Interviewer: An exposed phenylalanine on a helix marks this site on the target, a DUF4258 domain-containing protein from Euryarchaeota.

The target sequence is MPDYSSKINRFLTEDSFIISNHARTRMFERRVSTAGIIKLLMKGEIIEEYPDDEPCPSVLMLGYIYDQPYHLVTGICEDHLRIITVYLPDELHWINPKIRRKNNDS

The starting minibinder, 78 residues long, is NMSLAEELKQGVRQQKIFVTEQLEEARQSGSIPEEQIEAAEAALEALFQEAEAEEDAKEINRIAERIFQMFFNAHFGQ

How do they meet?

Designer: Binder helices 1 and 3 face the site, with several aromatic side chains around that phenylalanine, target F28. All structures and outcomes here are computed, and only experiments could confirm them.

Interviewer: What does N61E/E65Q do to the binder?

Designer: Binder N61 hydrogen-bonds to the backbone of target F17 and I19 and rests against I18. Binder E65 forms a salt bridge with target R24 and a hydrogen bond with T34. The variant ranks far worse, with no reliable pose. Disrupting these polar contacts may be responsible, though neither edit is isolated.

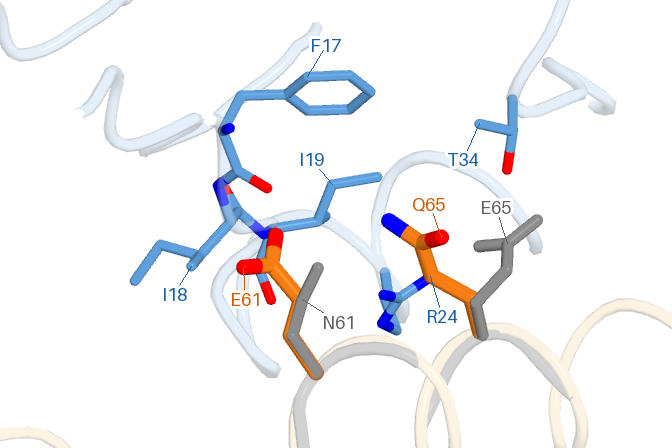
N61E/E65Q laid onto the earlier pose near target F17, I18, I19, R24 and T34, with old side chains gray, new ones orange and target residues blue. Each close-up shows one of several predicted models, with close polar atoms joined by dashes; a bond that most other predictions lack is treated as absent in the text.

Interviewer: And G11T?

Designer: Binder G11 only grazes target N21. Predicted binding is reduced. Threonine settles against N21, and binder Q14 gains a hydrogen bond to it, so the contacts don't explain the decline.

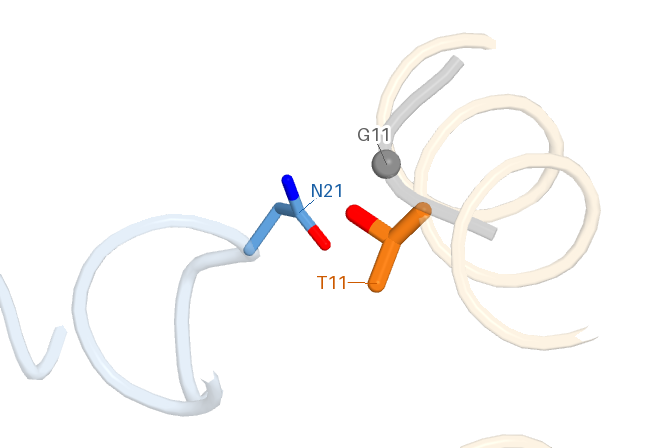
G11T beside target N21.

Interviewer: What about F72Q?

Designer: Binder F72 lies against the target loop of R31, V32 and S33. Predicted affinity falls sharply. Glutamine hardly reaches V32 and S33, and binder F76 loses contact with target F28. The ring probably both covers the loop and supports neighboring packing.

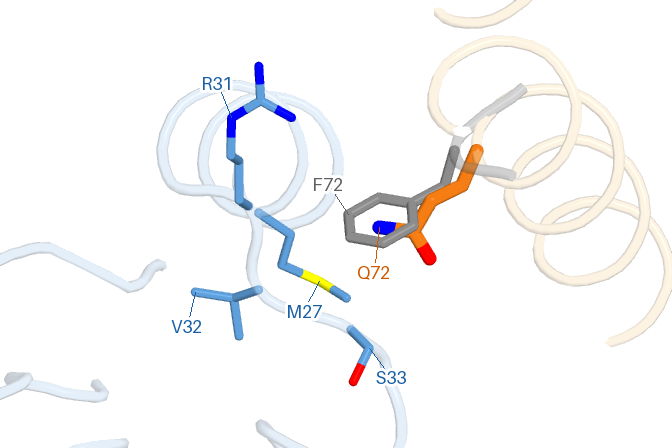
F72Q with target M27, R31, V32 and S33.

Interviewer: How does E65H fare?

Designer: It replaces the glutamate that contacts target R24 and T34. The modelled interface improves, making this the running best. Histidine hydrogen-bonds to target R24 and the F17 backbone while nestling against F17 and I19. Engaging that strand seems worth more than the salt bridge.

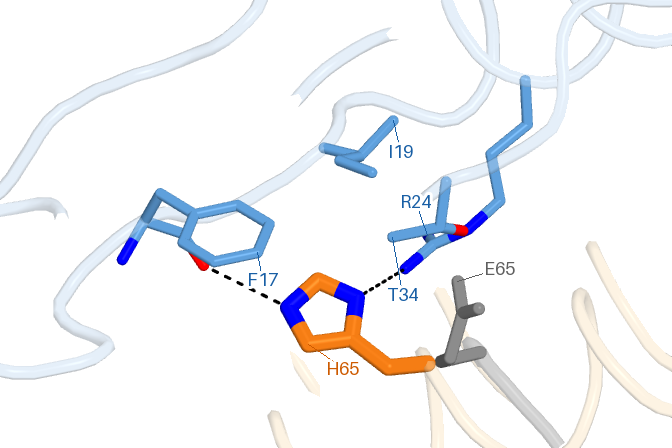
E65H among target F17, I19, R24 and T34.

Interviewer: With H65 in place, what does F72R do?

Designer: It removes the ring covering target R31, V32 and S33. The variant comes out far behind in the prediction and cannot be placed reliably. A positive charge beside target R31 may compound the lost packing.

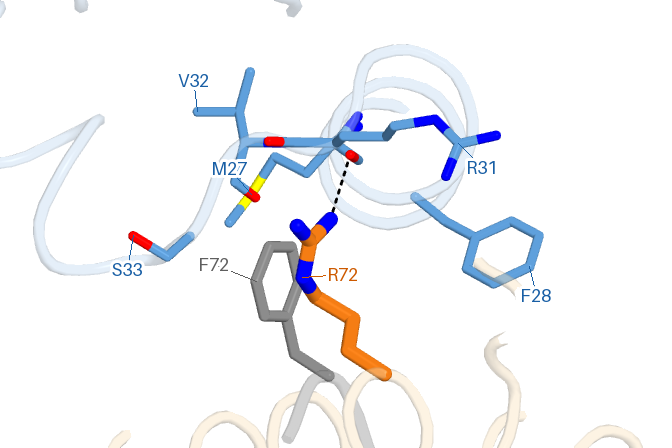
F72R near target M27, F28, R31, V32 and S33.

Interviewer: And K58R/F72K?

Designer: Binder K58 just brushes target E14, while binder F72 covers that same loop. Predicted binding is greatly reduced, and the pose is uncertain. The single edits at 72 make the missing ring the likelier cause, though K58R may contribute.

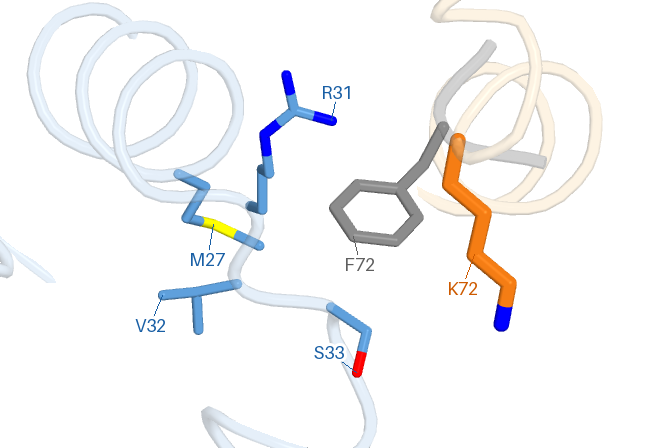
F72K near target M27, R31, V32 and S33.

Interviewer: What happens with E7W/F68I?

Designer: Binder E7 makes a salt bridge with target R82, and binder F68 leans on target R24 and M27. This ranks far worse, with no dependable pose. Losing the charge pair, the broad ring or both could account for it.

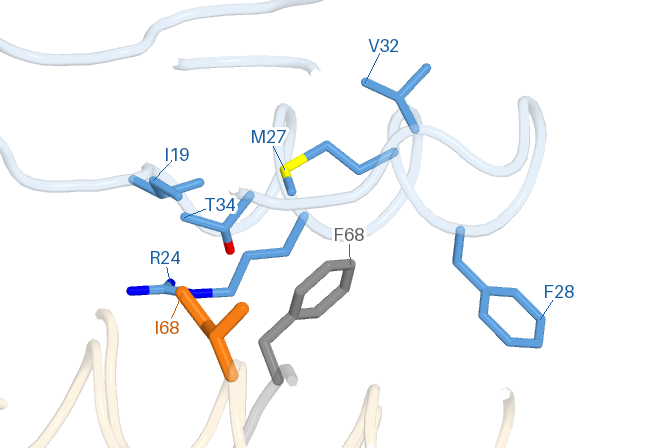
F68I amid target I19, R24, M27, F28, V32 and T34.

Interviewer: How about G11L/N61V?

Designer: In the running best, the binder's G11 backbone hydrogen-bonds to target N21, while binder N61 bonds to the target's F17 backbone and touches I18. Predicted affinity falls steeply, and no clear arrangement emerges. Valine's side chain cannot hydrogen-bond, and leucine may crowd N21, but their effects can't be separated.

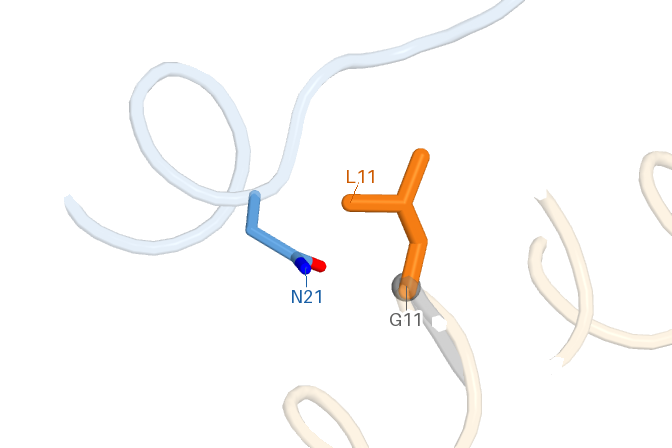
G11L laid onto the earlier pose beside target N21.

Interviewer: What does F76E change?

Designer: Binder F76 sits against target F28 and R31. The modelled interface deteriorates badly. Glutamate finds no lasting contact, even with R31 nearby, suggesting that this patch rewards nonpolar coverage over an opposite charge.

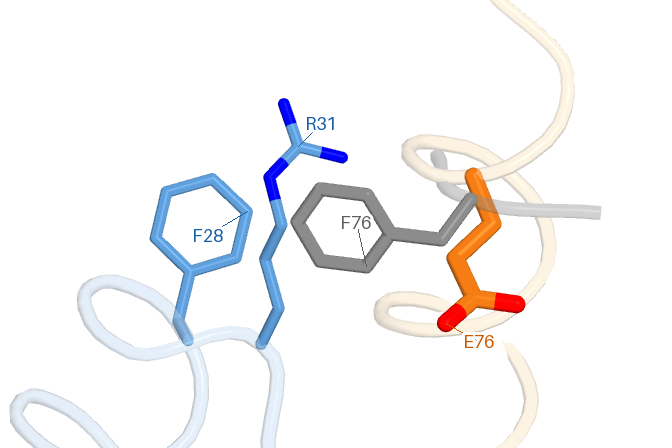
F76E with target F28 and R31.

Interviewer: And F68S?

Designer: The binder gives up the ring lying on target R24 and M27, and ranks worse. Serine hydrogen-bonds to R24, which apparently doesn't repay the lost packing.

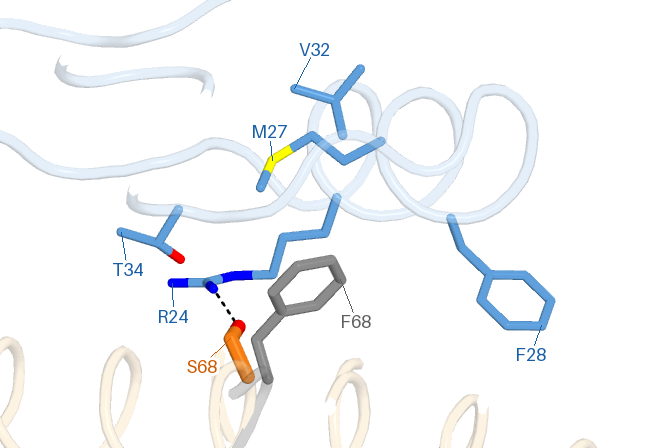
F68S near target R24, M27, F28, V32 and T34.

Interviewer: Where does F18S/Q69L land?

Designer: Binder F18 contacts target F28, and binder Q69 skims target T34. The pair comes out far behind in the prediction, without a trustworthy pose. Losing an aromatic partner for F28 is a plausible cause, but Q69L could matter too.

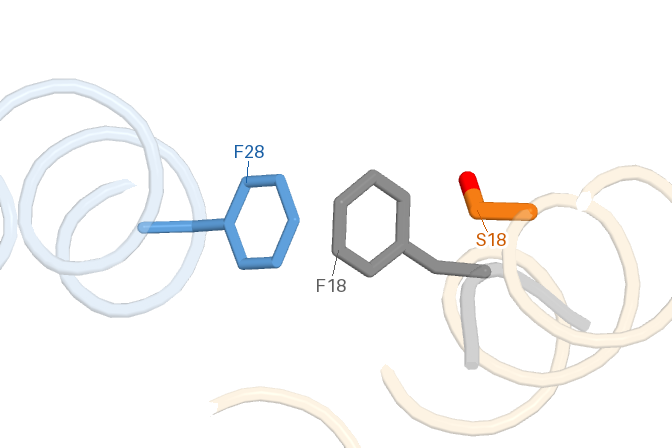
F18S beside target F28.

Interviewer: What about H65I?

Designer: Binder H65 touches target F17 and I19 and hydrogen-bonds to R24 and the F17 backbone. Predicted binding is strongly reduced. Isoleucine meets target F17 and T34, and binder Q69 gains a bond to T34, but histidine's hydrogen bonds disappear, as does the one between binder G11 and target N21. Packing alone seems insufficient here.

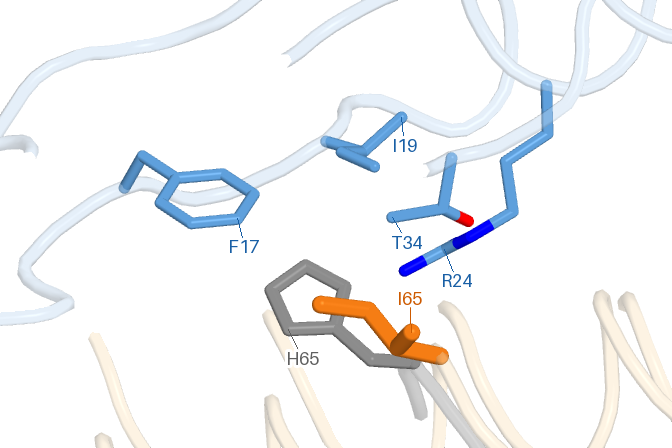
H65I among target F17, I19, R24 and T34.

Interviewer: How does Q15T fare?

Designer: Binder Q15 rests against target R24. The variant ranks far worse. Threonine scarcely reaches target R24 or N21, and binder G11 loses its backbone bond to N21. The branched side chain is probably too short.

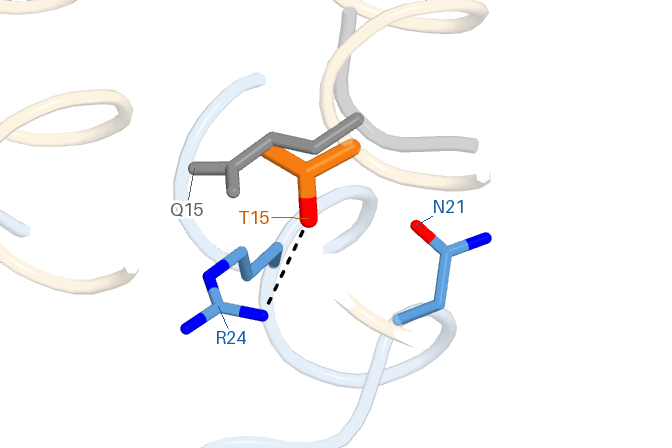
Q15T with target N21 and R24.

Interviewer: And Q15L?

Designer: It replaces the same glutamine against target R24. Predicted affinity rises, and Q15L joins E65H in the running best. Leucine keeps the R24 contact, and binder F18 regains a contact with target T25 that the starting design has. Leucine likely suits the nonpolar stretch of arginine's side chain, and it generally favors helices.

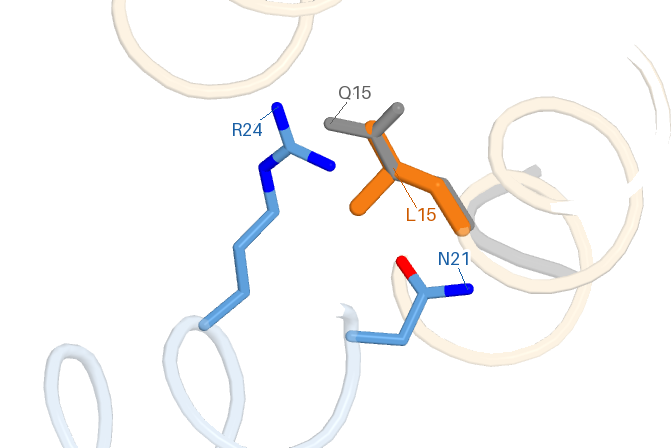
Q15L with target N21 and R24.

Interviewer: What happens with L8R/Q69Y?

Designer: Binder L8 presses against target I18, while binder Q69 lightly touches target T34. The modelled interface deteriorates severely, leaving the pose unresolved. A charge against nonpolar I18 or extra bulk near T34 could be responsible.

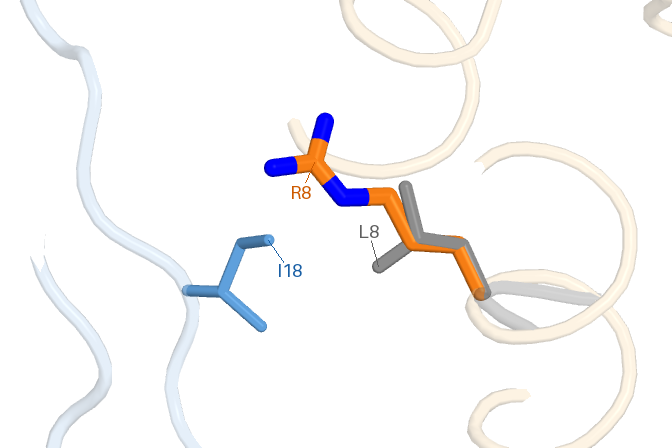
L8R laid onto the earlier pose beside target I18.

Interviewer: How about G11N/M70I?

Designer: Binder G11 bonds through its backbone to target N21, and binder M70 has no persistent target contact. This comes out ahead in the prediction, so both edits carry forward. Asparagine keeps that bond and adds hydrogen bonds to target R24 and the I19 backbone, while binder I70 also lacks a stable contact. The added bonds, and the outcomes with threonine and leucine, suggest a specific polar fit at 11, but no variant separates G11N from M70I.

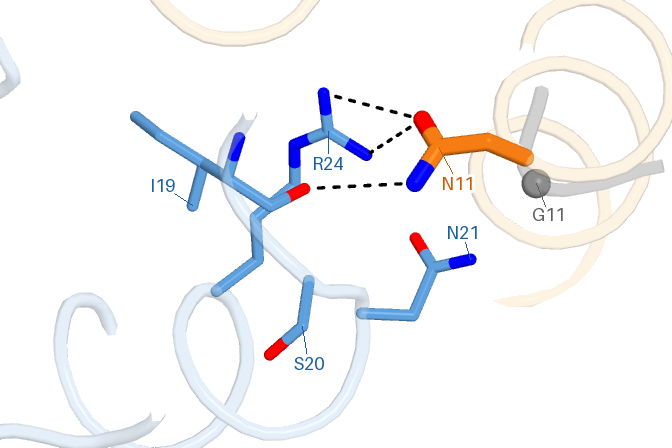
G11N among target I19, S20, N21 and R24.

Interviewer: And Q14M?

Designer: Binder Q14 hydrogen-bonds to target N21. Predicted binding is essentially unchanged, and the running best keeps glutamine. Methionine only brushes N21, so that hydrogen bond appears to add little.

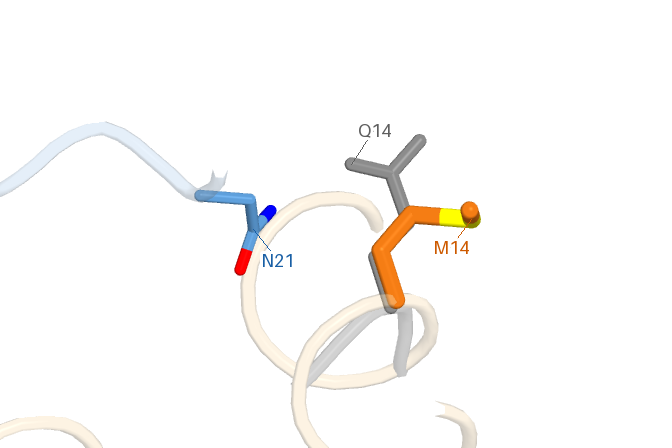
Q14M beside target N21.

Interviewer: Which design is best overall?

Designer: The one carrying G11N/Q15L/E65H/M70I, which ranks far better than the start and has a confidently predicted interface.

Its sequence is NMSLAEELKQNVRQLKIFVTEQLEEARQSGSIPEEQIEAAEAALEALFQEAEAEEDAKEINRIAHRIFQIFFNAHFGQ

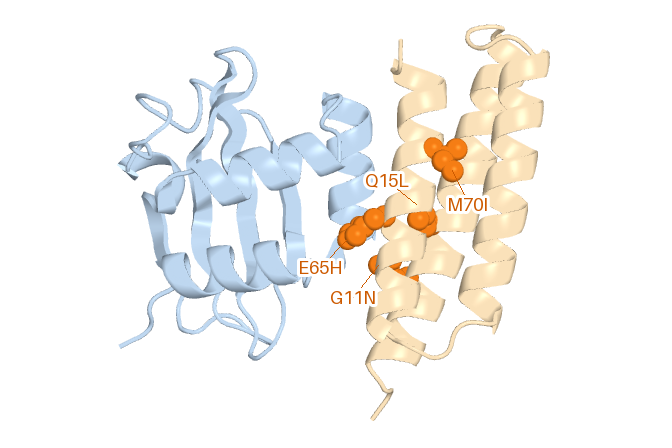
The final complex, with the target pale blue, the binder pale orange and side chains that differ from the start as orange spheres.

Interviewer: What does this target want from a binder?

Designer: The predictions favor aromatic coverage of the target's helix and adjoining loop. Binder F18, F71, H75 and F76 surround target F28, binder F68 covers target R24 and M27, and binder F72 lies along target R31 to S33. Polar or charged replacements at 68, 72 and 76 rank worse even as single edits.

Along the target strand, the predictions favor side chains that can hydrogen-bond to its backbone: binder N61 and H65 reach target F17, and binder N11 reaches target I19. Leucine at binder position 15 suits the flank of target R24. Binder L8 against target I18 and binder E7 paired with target R82 look worth keeping, although the evidence for them, as for binder N11, F18 and N61, comes from paired edits.

Binder position 14 tolerates methionine. The predictions argue against threonine at 11 or 15, isoleucine at 65, and trading an interface ring for a charge or a lone hydrogen bond.